# Editing a minibinder against a cupin domain-containing protein

Target, a cupin domain-containing protein: MAQEYIKFNDTIIHQPDEFSESFASTSTNDSGRTQDGVAHNTFMFTVENFSFKATHMHPWESAQIMQMIVGQQRFKAHYFSPYYGAWRDDYFYVSQGSISAKTLELGAEDLTDLSFNMICINPL

Starting minibinder: HPPSEEDEEERRKLLQKAKQILLKFLVVGAKKSEENEEYKEEFKKAFKAALKLGISEEEIKEYVKKKNEEVYELLLKLLKEMAKQ

Predicted complex (target, then binder):
Amino acid sequence: MAQEYIKFNDTIIHQPDEFSESFASTSTNDSGRTQDGVAHNTFMFTVENFSFKATHMHPWESAQIMQMIVGQQRFKAHYFSPYYGAWRDDYFYVSQGSISAKTLELGAEDLTDLSFNMICINPL
Amino acid sequence: HPPSEEDEEERRKLLQKAKQILLKFLVVGAKKSEENEEYKEEFKKAFKAALKLGISEEEIKEYVKKKNEEVYELLLKLLKEMAKQ
């Protein structure tokens, strides 16, 4: 059985320590209409949101991920979706990211931590 | 739903932080490369990653020179060695 890995832009990246699904919802322009029914007055687009966290990466590993997630407005991800119960491909954009270095003193571990939310462009 | 202006600004800030981390590592890595051959390989990887992130070789040289002129000379030596490969 082949091992599945998370890929960005068809490239295997440093696998995250945390890859947690949540859901982001937004309203259509019709959300401000009168209250006569939930489906008609409060229609919501729901998209998958993933919290991506990777730690203890070499600076060039985190740079590779950064190049993929900030080089364009969107990127392709190959990922496991708990909602679909399967590995799939879709397009995402980045929100609320941070990167830090554990230490920058030579002789210590020069490791970086990267986290960000990746929000699917396409609704469920 | 396309990303907002806020999302684009956040991406730009994230990229700048990543660039700062790589630049700081290049200063420290160049200094340590005289003491430890293992750091030469680490330096080469970080230098290539910085270029891929859009930091020019000239920007790297200016940053290192401003931080420490002795390390700047070590940087020039390392870059000369890399150019011969």

All structures and changes in binding described here come from computation, and none has been measured.

## The N-terminal loop and first helix

Step 1 is E8K. Binder Glu8, early in the first helix, only grazes target Gln73. With E8K in place, predicted binding stays level, and the starting design remains the baseline. Lysine grazes Gln73 too, so the charge probably matters little at such a peripheral position.

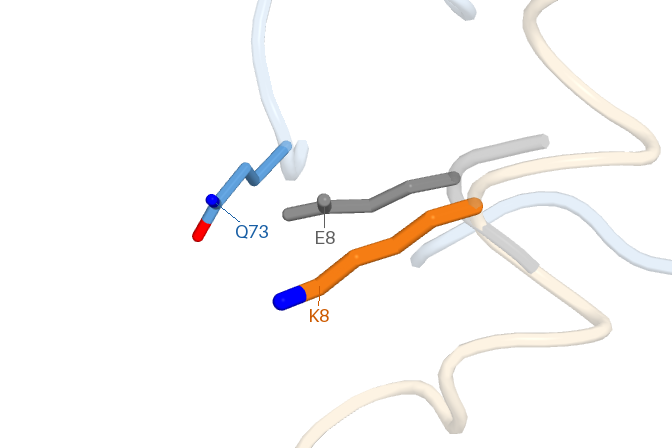
E8K beside target Gln73, with the old side chain in gray, the new one in orange and target residues in blue. Only one of the repeated predictions is pictured each time, with dashes for its possible hydrogen bonds; the description keeps to bonds found in a majority of the models.

Step 2 is R11W. Binder Arg11, in the same helix, lies against target Val70 and Val94. The R11W variant is predicted to be a weaker binder than the baseline and is dropped. Its placement on the target is uncertain, so no new contacts can be trusted. Arginine's slim, flexible stem may fit beside these valines where a rigid indole cannot.

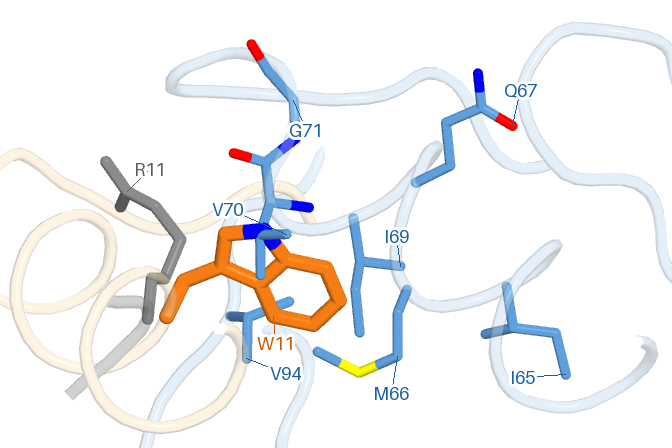
R11W laid onto the baseline pose, with target Met66, Ile69, Val70 and Val94 among its surroundings.

Step 3 is P3F, in the binder's N-terminal loop, where Pro3 rests against target Tyr93. The predicted effect is neutral, and the baseline stands. Phe3 meets target Gln73 instead, while binder Pro2 takes over Tyr93. Binder His1 loses target Thr26 and Phe45, along with its backbone hydrogen bond to target Ile121. The loop seems able to trade one arrangement for another at little cost.

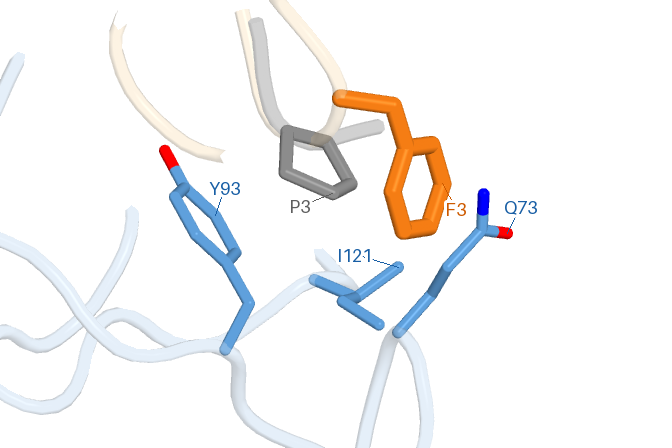
P3F with target Gln73, Tyr93 and Ile121.

Step 4 is L22V. Binder Leu22, farther along the first helix, touches target Pro59 and Ala63. Here predicted binding goes down, and leucine stays. The variant cannot be placed reliably, which leaves the reason tentative. Valine is shorter and less suited to a helix, and it may fail to reach this nonpolar patch.

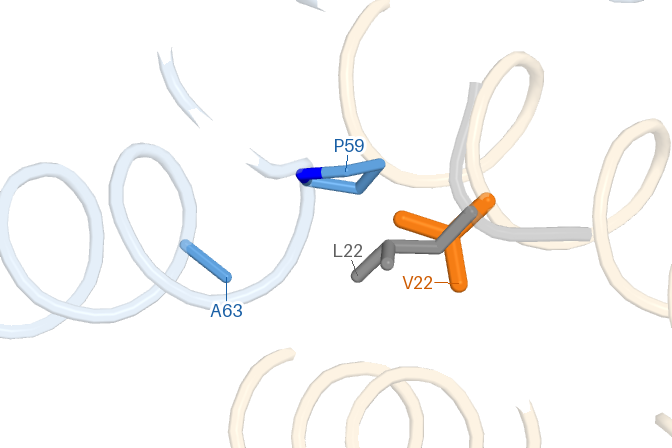
L22V laid onto the baseline pose near target Pro59 and Ala63.

Step 5 is V28W. Binder Val28, late in the first helix, contacts target Leu106. With tryptophan there, computed binding holds about level, and the edit is not kept. Trp28 reaches target Pro59 and Glu109 and hydrogen-bonds to the backbone of target Ala108. Among other shifts, binder Glu10 loses its hydrogen bond to the target's Gln96 backbone, and binder Ala18 leaves target Ile99. The gains and losses may cancel.

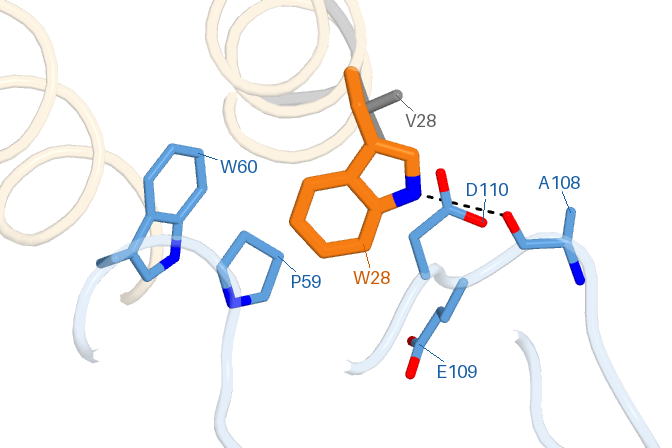
V28W with target Pro59, Trp60, Ala108, Glu109 and Asp110, the old binder laid onto the new pose.

## Around target Pro59 and Trp60

Step 6 is E42L+A46N, both in the binder's second helix. Glu42 lies against target Trp60, which Ala46 only brushes. This variant is predicted to be a much stronger binder and becomes the baseline.

Leu42 now sits against target His58. Asn46 touches target Pro59 and hydrogen-bonds to the backbone of Trp60. Binder Phe25 adds target Ala101 and Thr112, although binder His1 and Ile21 shed some contacts. Leucine plausibly suits the face of a histidine ring, and asparagine's amide supplies a directional bond that alanine's methyl group cannot. Neither edit is tested alone, so the credit belongs to the pair.

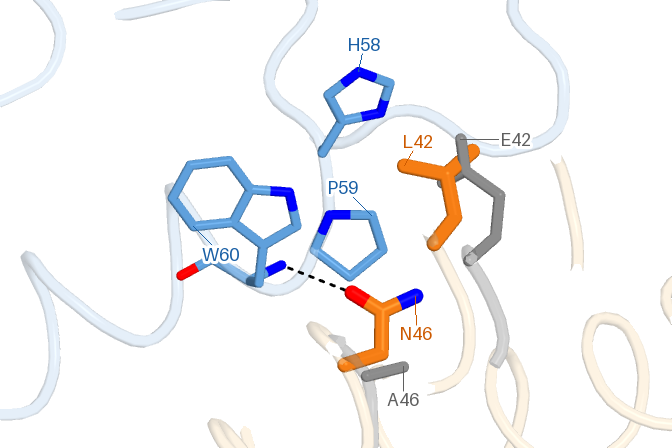
E42L+A46N with target His58, Pro59 and Trp60.

Step 7 is F25M. Binder Phe25, in the first helix, sits among target Pro59, Ala101, Asp110 and Thr112. The predicted effect is strongly unfavorable, so phenylalanine stays. Met25 keeps all those neighbors and adds target Leu104 and Leu111, while binder Lys32 gains a salt bridge to Asp110. These contacts do not explain the loss. A flat, rigid ring may fill the site better than a flexible chain that touches more residues.

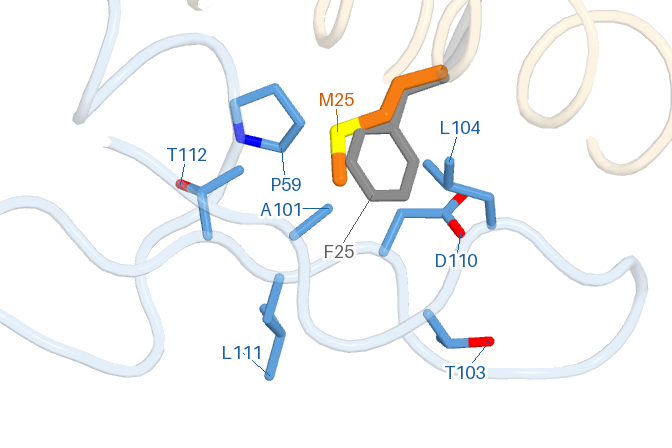
F25M among target Pro59, Ala101, Leu104, Asp110, Leu111 and Thr112.

## The target strand around Gln96 and the neighboring helix

Step 8 is E10L. Binder Glu10, in the first helix, hydrogen-bonds to the backbone of target Gln96. Predicted binding goes down sharply, and the edit is discarded. Leu10 still lies against Gln96, but its side chain cannot form a hydrogen bond. The likely cost is that a backbone group on the target strand loses its polar partner.

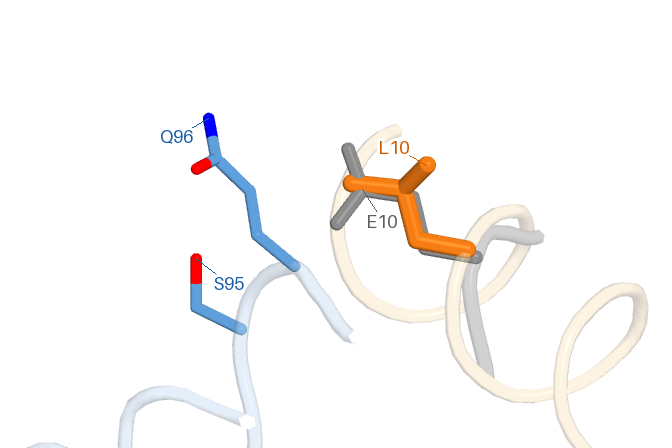
E10L beside target Ser95 and Gln96.

Step 9 is E10D+L53I. It changes the same binder glutamate and also Leu53, which lies in the second helix against target Ala63, Met66 and Gln67. With both edits in place, predicted binding falls steeply, and neither is kept. Asp10 retains the charge but hardly reaches Gln96 and makes no hydrogen bond. Ile53, branched closer to the backbone, keeps Ala63 and Gln67 but loses Met66. Either loss could be responsible.

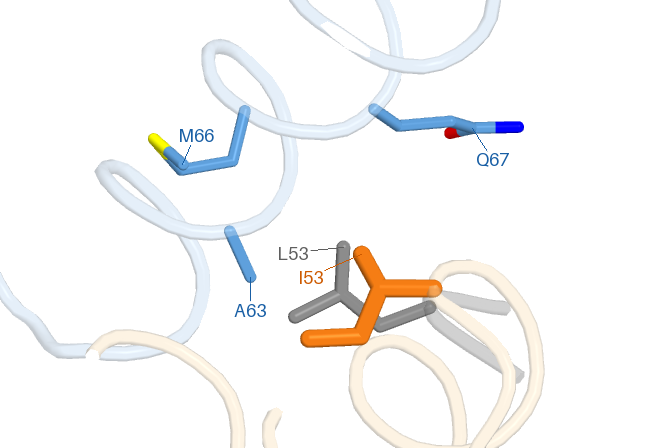
L53I with target Ala63, Met66 and Gln67.

Step 10 is E10F+I21F. Binder Glu10 supplies the bond to the Gln96 backbone, and binder Ile21 rests on Ile99 and Ser100 farther along that target strand. The variant is computed to bind far more weakly than the baseline and is set aside.

Phe10 touches Gln96 without a hydrogen bond, and Phe21 adds target Ala101. Some contacts appear elsewhere, but binder Ala18 loses Ile99 and binder Leu53 loses target Met66. A nonpolar residue at position 10 is already costly in step 8, so this result says little about Phe21 itself.

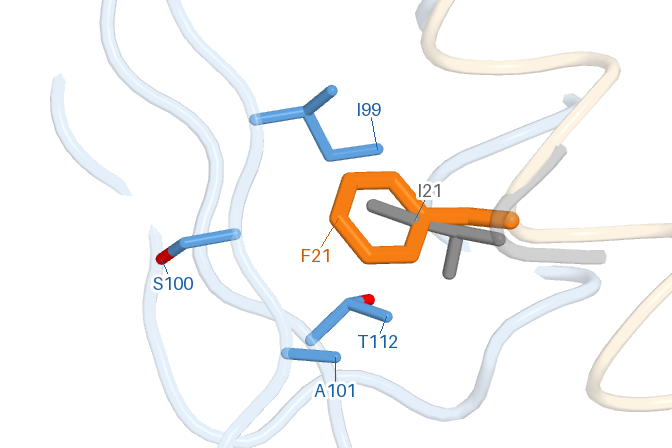
I21F with target Ile99, Ser100, Ala101 and Thr112.

Step 11 is P3V+A49H. Binder Pro3 touches target Tyr93, and binder Ala49, in the second helix, sits against target Trp60. The pair is predicted to be strongly unfavorable for binding and is not carried forward. Val3 keeps Tyr93, while His49 keeps Trp60 and adds target Gln64. Binder Leu53, a helical turn away, loses target Ala63. The larger histidine may wedge the two helices apart, though its effect is not separated from that of P3V.

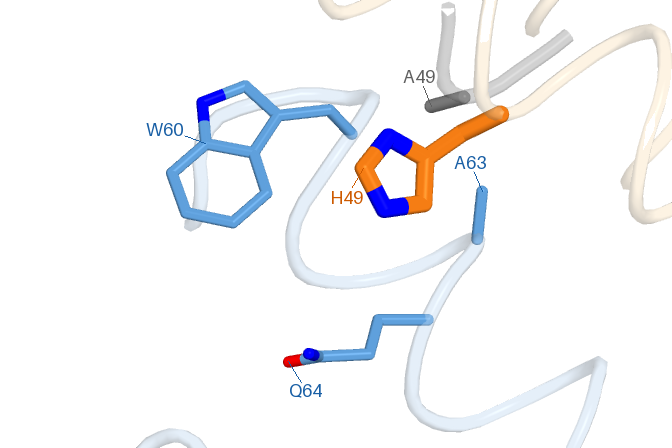
A49H with target Trp60, Ala63 and Gln64.

Step 12 is R11N+L14E, both in the first helix. In this baseline binder Arg11 touches target Val70, and binder Leu14 nestles among target Met66, Gly97, Ser98 and Ile99. Expected binding drops a long way, and the baseline stands. No dependable pose emerges for the variant. Burying a carboxylate between methionine and isoleucine would be costly, and asparagine lacks arginine's long stem, but both explanations remain conjecture.

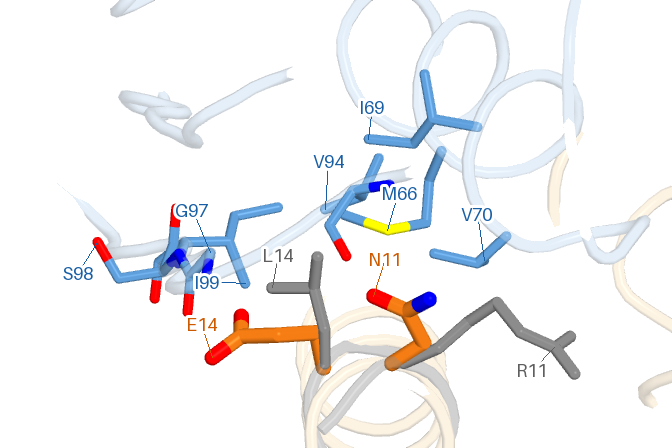
R11N+L14E laid onto the baseline pose near target Met66, Val70, Val94, Gly97, Ser98 and Ile99.

## The binder's N-terminus and both helical faces

Step 13 is H1M+K45Q. Binder His1 hydrogen-bonds to target Tyr93 and pairs its backbone with that of target Ile121. Binder Lys45, in the second helix, lies along target Trp60. With these edits, modelled binding falls, and both are dropped.

Met1 keeps the backbone pairing but exchanges the Tyr93 bond for contact with target Thr26 and Phe45. Gln45 stays against Trp60 and adds a hydrogen bond to it. The loss could reflect the missing Tyr93 bond or the removal of a positive charge beside an aromatic ring, but the contacts do not settle it.

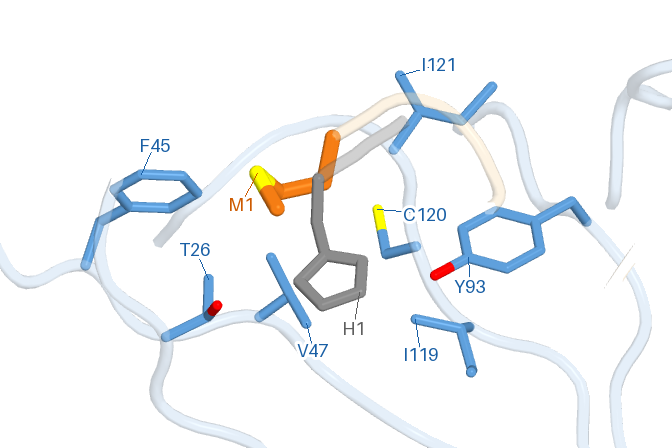
H1M with target Thr26, Phe45, Tyr93 and Ile121.

Step 14 is E8M+E10S. In this baseline binder Glu8 hydrogen-bonds to target Gln73, and binder Glu10 to the backbone of target Gln96. The variant is predicted to bind about as well as the baseline, which stays unchanged.

Met8 has no lasting contact with the target, while Ser10 hydrogen-bonds to the backbone of target Gly97. Binder Asp7, Arg11 and Leu15 also gain contacts. This suggests that position 10 can do without a charge if it still bonds to the strand, although the accompanying edit blurs the comparison.

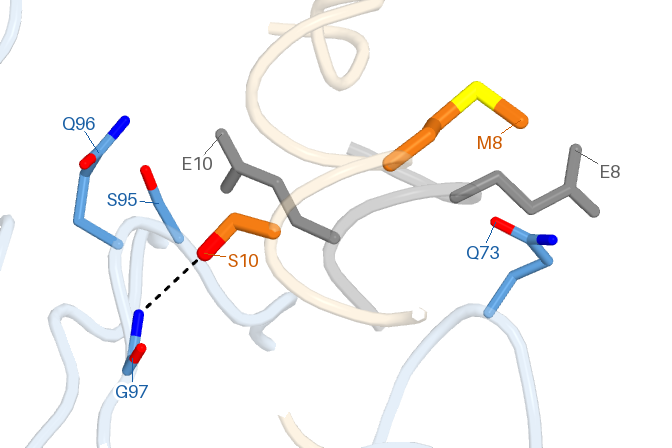
E8M+E10S with target Gln73, Ser95, Gln96 and Gly97.

Step 15 is F25Y+N46F. Binder Phe25 contacts target Pro59, Ala101, Asp110 and Thr112, while binder Asn46 touches Pro59 and bonds to the backbone of target Trp60. The computed effect is strongly unfavorable, and neither edit is kept.

Tyr25 holds Pro59 and gains target Leu104 but loses its other partners. Phe46 lies against Pro59, Trp60 and target Ala63 with no hydrogen bond. Along the first helix, the Glu10 bond and some contacts with target Ile99 disappear too. The added hydroxyl, the bulkier residue 46 or both may push the binder out of register.

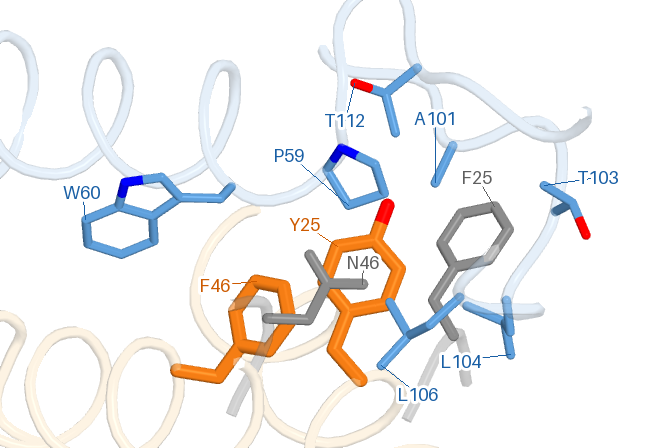
F25Y+N46F with target Pro59, Trp60, Ala101, Leu104 and Thr112.

## Around target Met66 and Gln96

Step 16 is L53N. Binder Leu53 covers Ala63, Met66 and Gln67 on the target helix. Predicted binding goes down markedly, so leucine is retained. The variant's position on the target is too uncertain to read contacts from. Asparagine is close to leucine in size but polar, which suggests that this patch needs a hydrophobic partner.

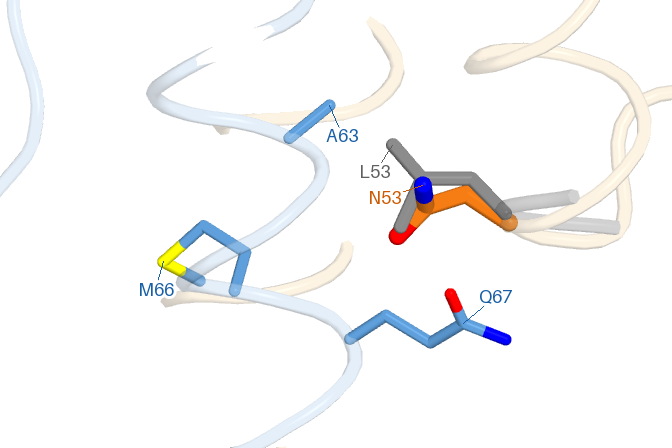
L53N with target Ala63, Met66 and Gln67.

Step 17 is P2A+L53Y. Binder Pro2 makes only glancing contact with target Tyr93, and binder Leu53 covers the patch just described. With this pair in place, predicted binding falls heavily, and the baseline stays.

Ala2 skims Tyr93 much as proline does. Tyr53 keeps target Ala63 and Met66 but loses Gln67, and binder Glu10 loses its backbone bond. The tyrosine is the likelier cause, though it is not isolated. Together with steps 9 and 16, this hints that leucine's shape matters as well as its hydrophobicity.

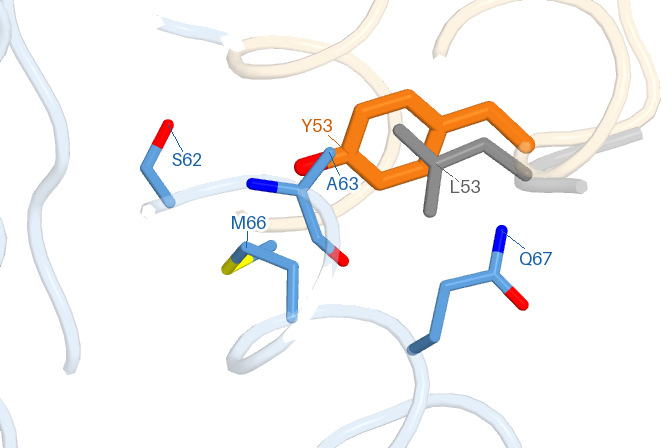
L53Y with target Ser62, Ala63, Met66 and Gln67.

Step 18 is E10N, replacing the binder glutamate that bonds to the backbone of target Gln96. The E10N variant is predicted to be a stronger binder and becomes the baseline.

Asn10 hydrogen-bonds to the backbone of target Ser95, and binder Asp7 gains contact with that serine. Asparagine is about as long as the aspartate of step 9, but its neutral amide can donate hydrogen bonds as well as accept them. It may satisfy the strand backbone without the cost of partly burying a charge.

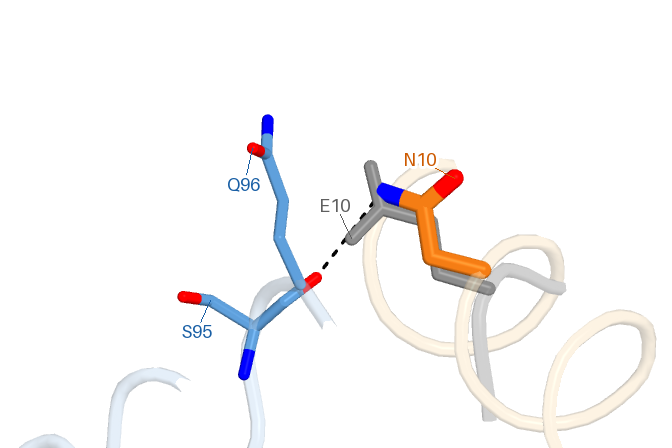
E10N beside target Ser95 and Gln96.

## What this target wants from a binder

The best design overall carries E10N+E42L+A46N. It is predicted to bind far better than the starting design, and its interface is modelled with confidence.

Final minibinder: HPPSEEDEENRRKLLQKAKQILLKFLVVGAKKSEENEEYKELFKKNFKAALKLGISEEEIKEYVKKKNEEVYELLLKLLKEMAKQ

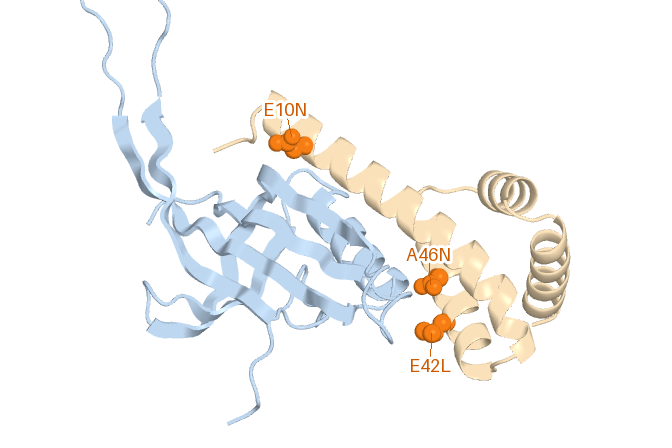
The whole final complex, with the target in pale blue, the binder in pale orange and side chains that differ from the start as orange spheres.

The predictions favor a well-fitted nonpolar core. On the binder's first helix, Leu14 and Ala18 meet target Met66 and Ile99, Leu22 meets target Pro59, and Phe25 sits among target Pro59, Ala101, Asp110 and Thr112. Binder Arg11 lays its long side chain against target Val70 and Val94. On the second helix, Leu42 meets target His58, Lys45 and the small Ala49 lie against target Trp60, and Leu53 covers target Met66 and Gln67.

Beside this core, they favor neutral polar side chains that bond to the target's backbone: binder Asn10 to Ser95, and binder Asn46 to Trp60. The support for Asn46 and Leu42 comes from their joint introduction. Binder positions 8 and 28 appear more tolerant, though the edits tried there bring no predicted gain.

The predictions argue against a nonpolar residue at binder position 10, tryptophan at 11, valine at 22, methionine at 25 and asparagine at 53. Paired edits also cast doubt on a charge at 14, bulk at 46 or 49, and other shapes at 25 or 53. Extra contacts alone are a poor guide here, since the models appear to reward side chains that fit closely and leave the target's backbone groups with a partner.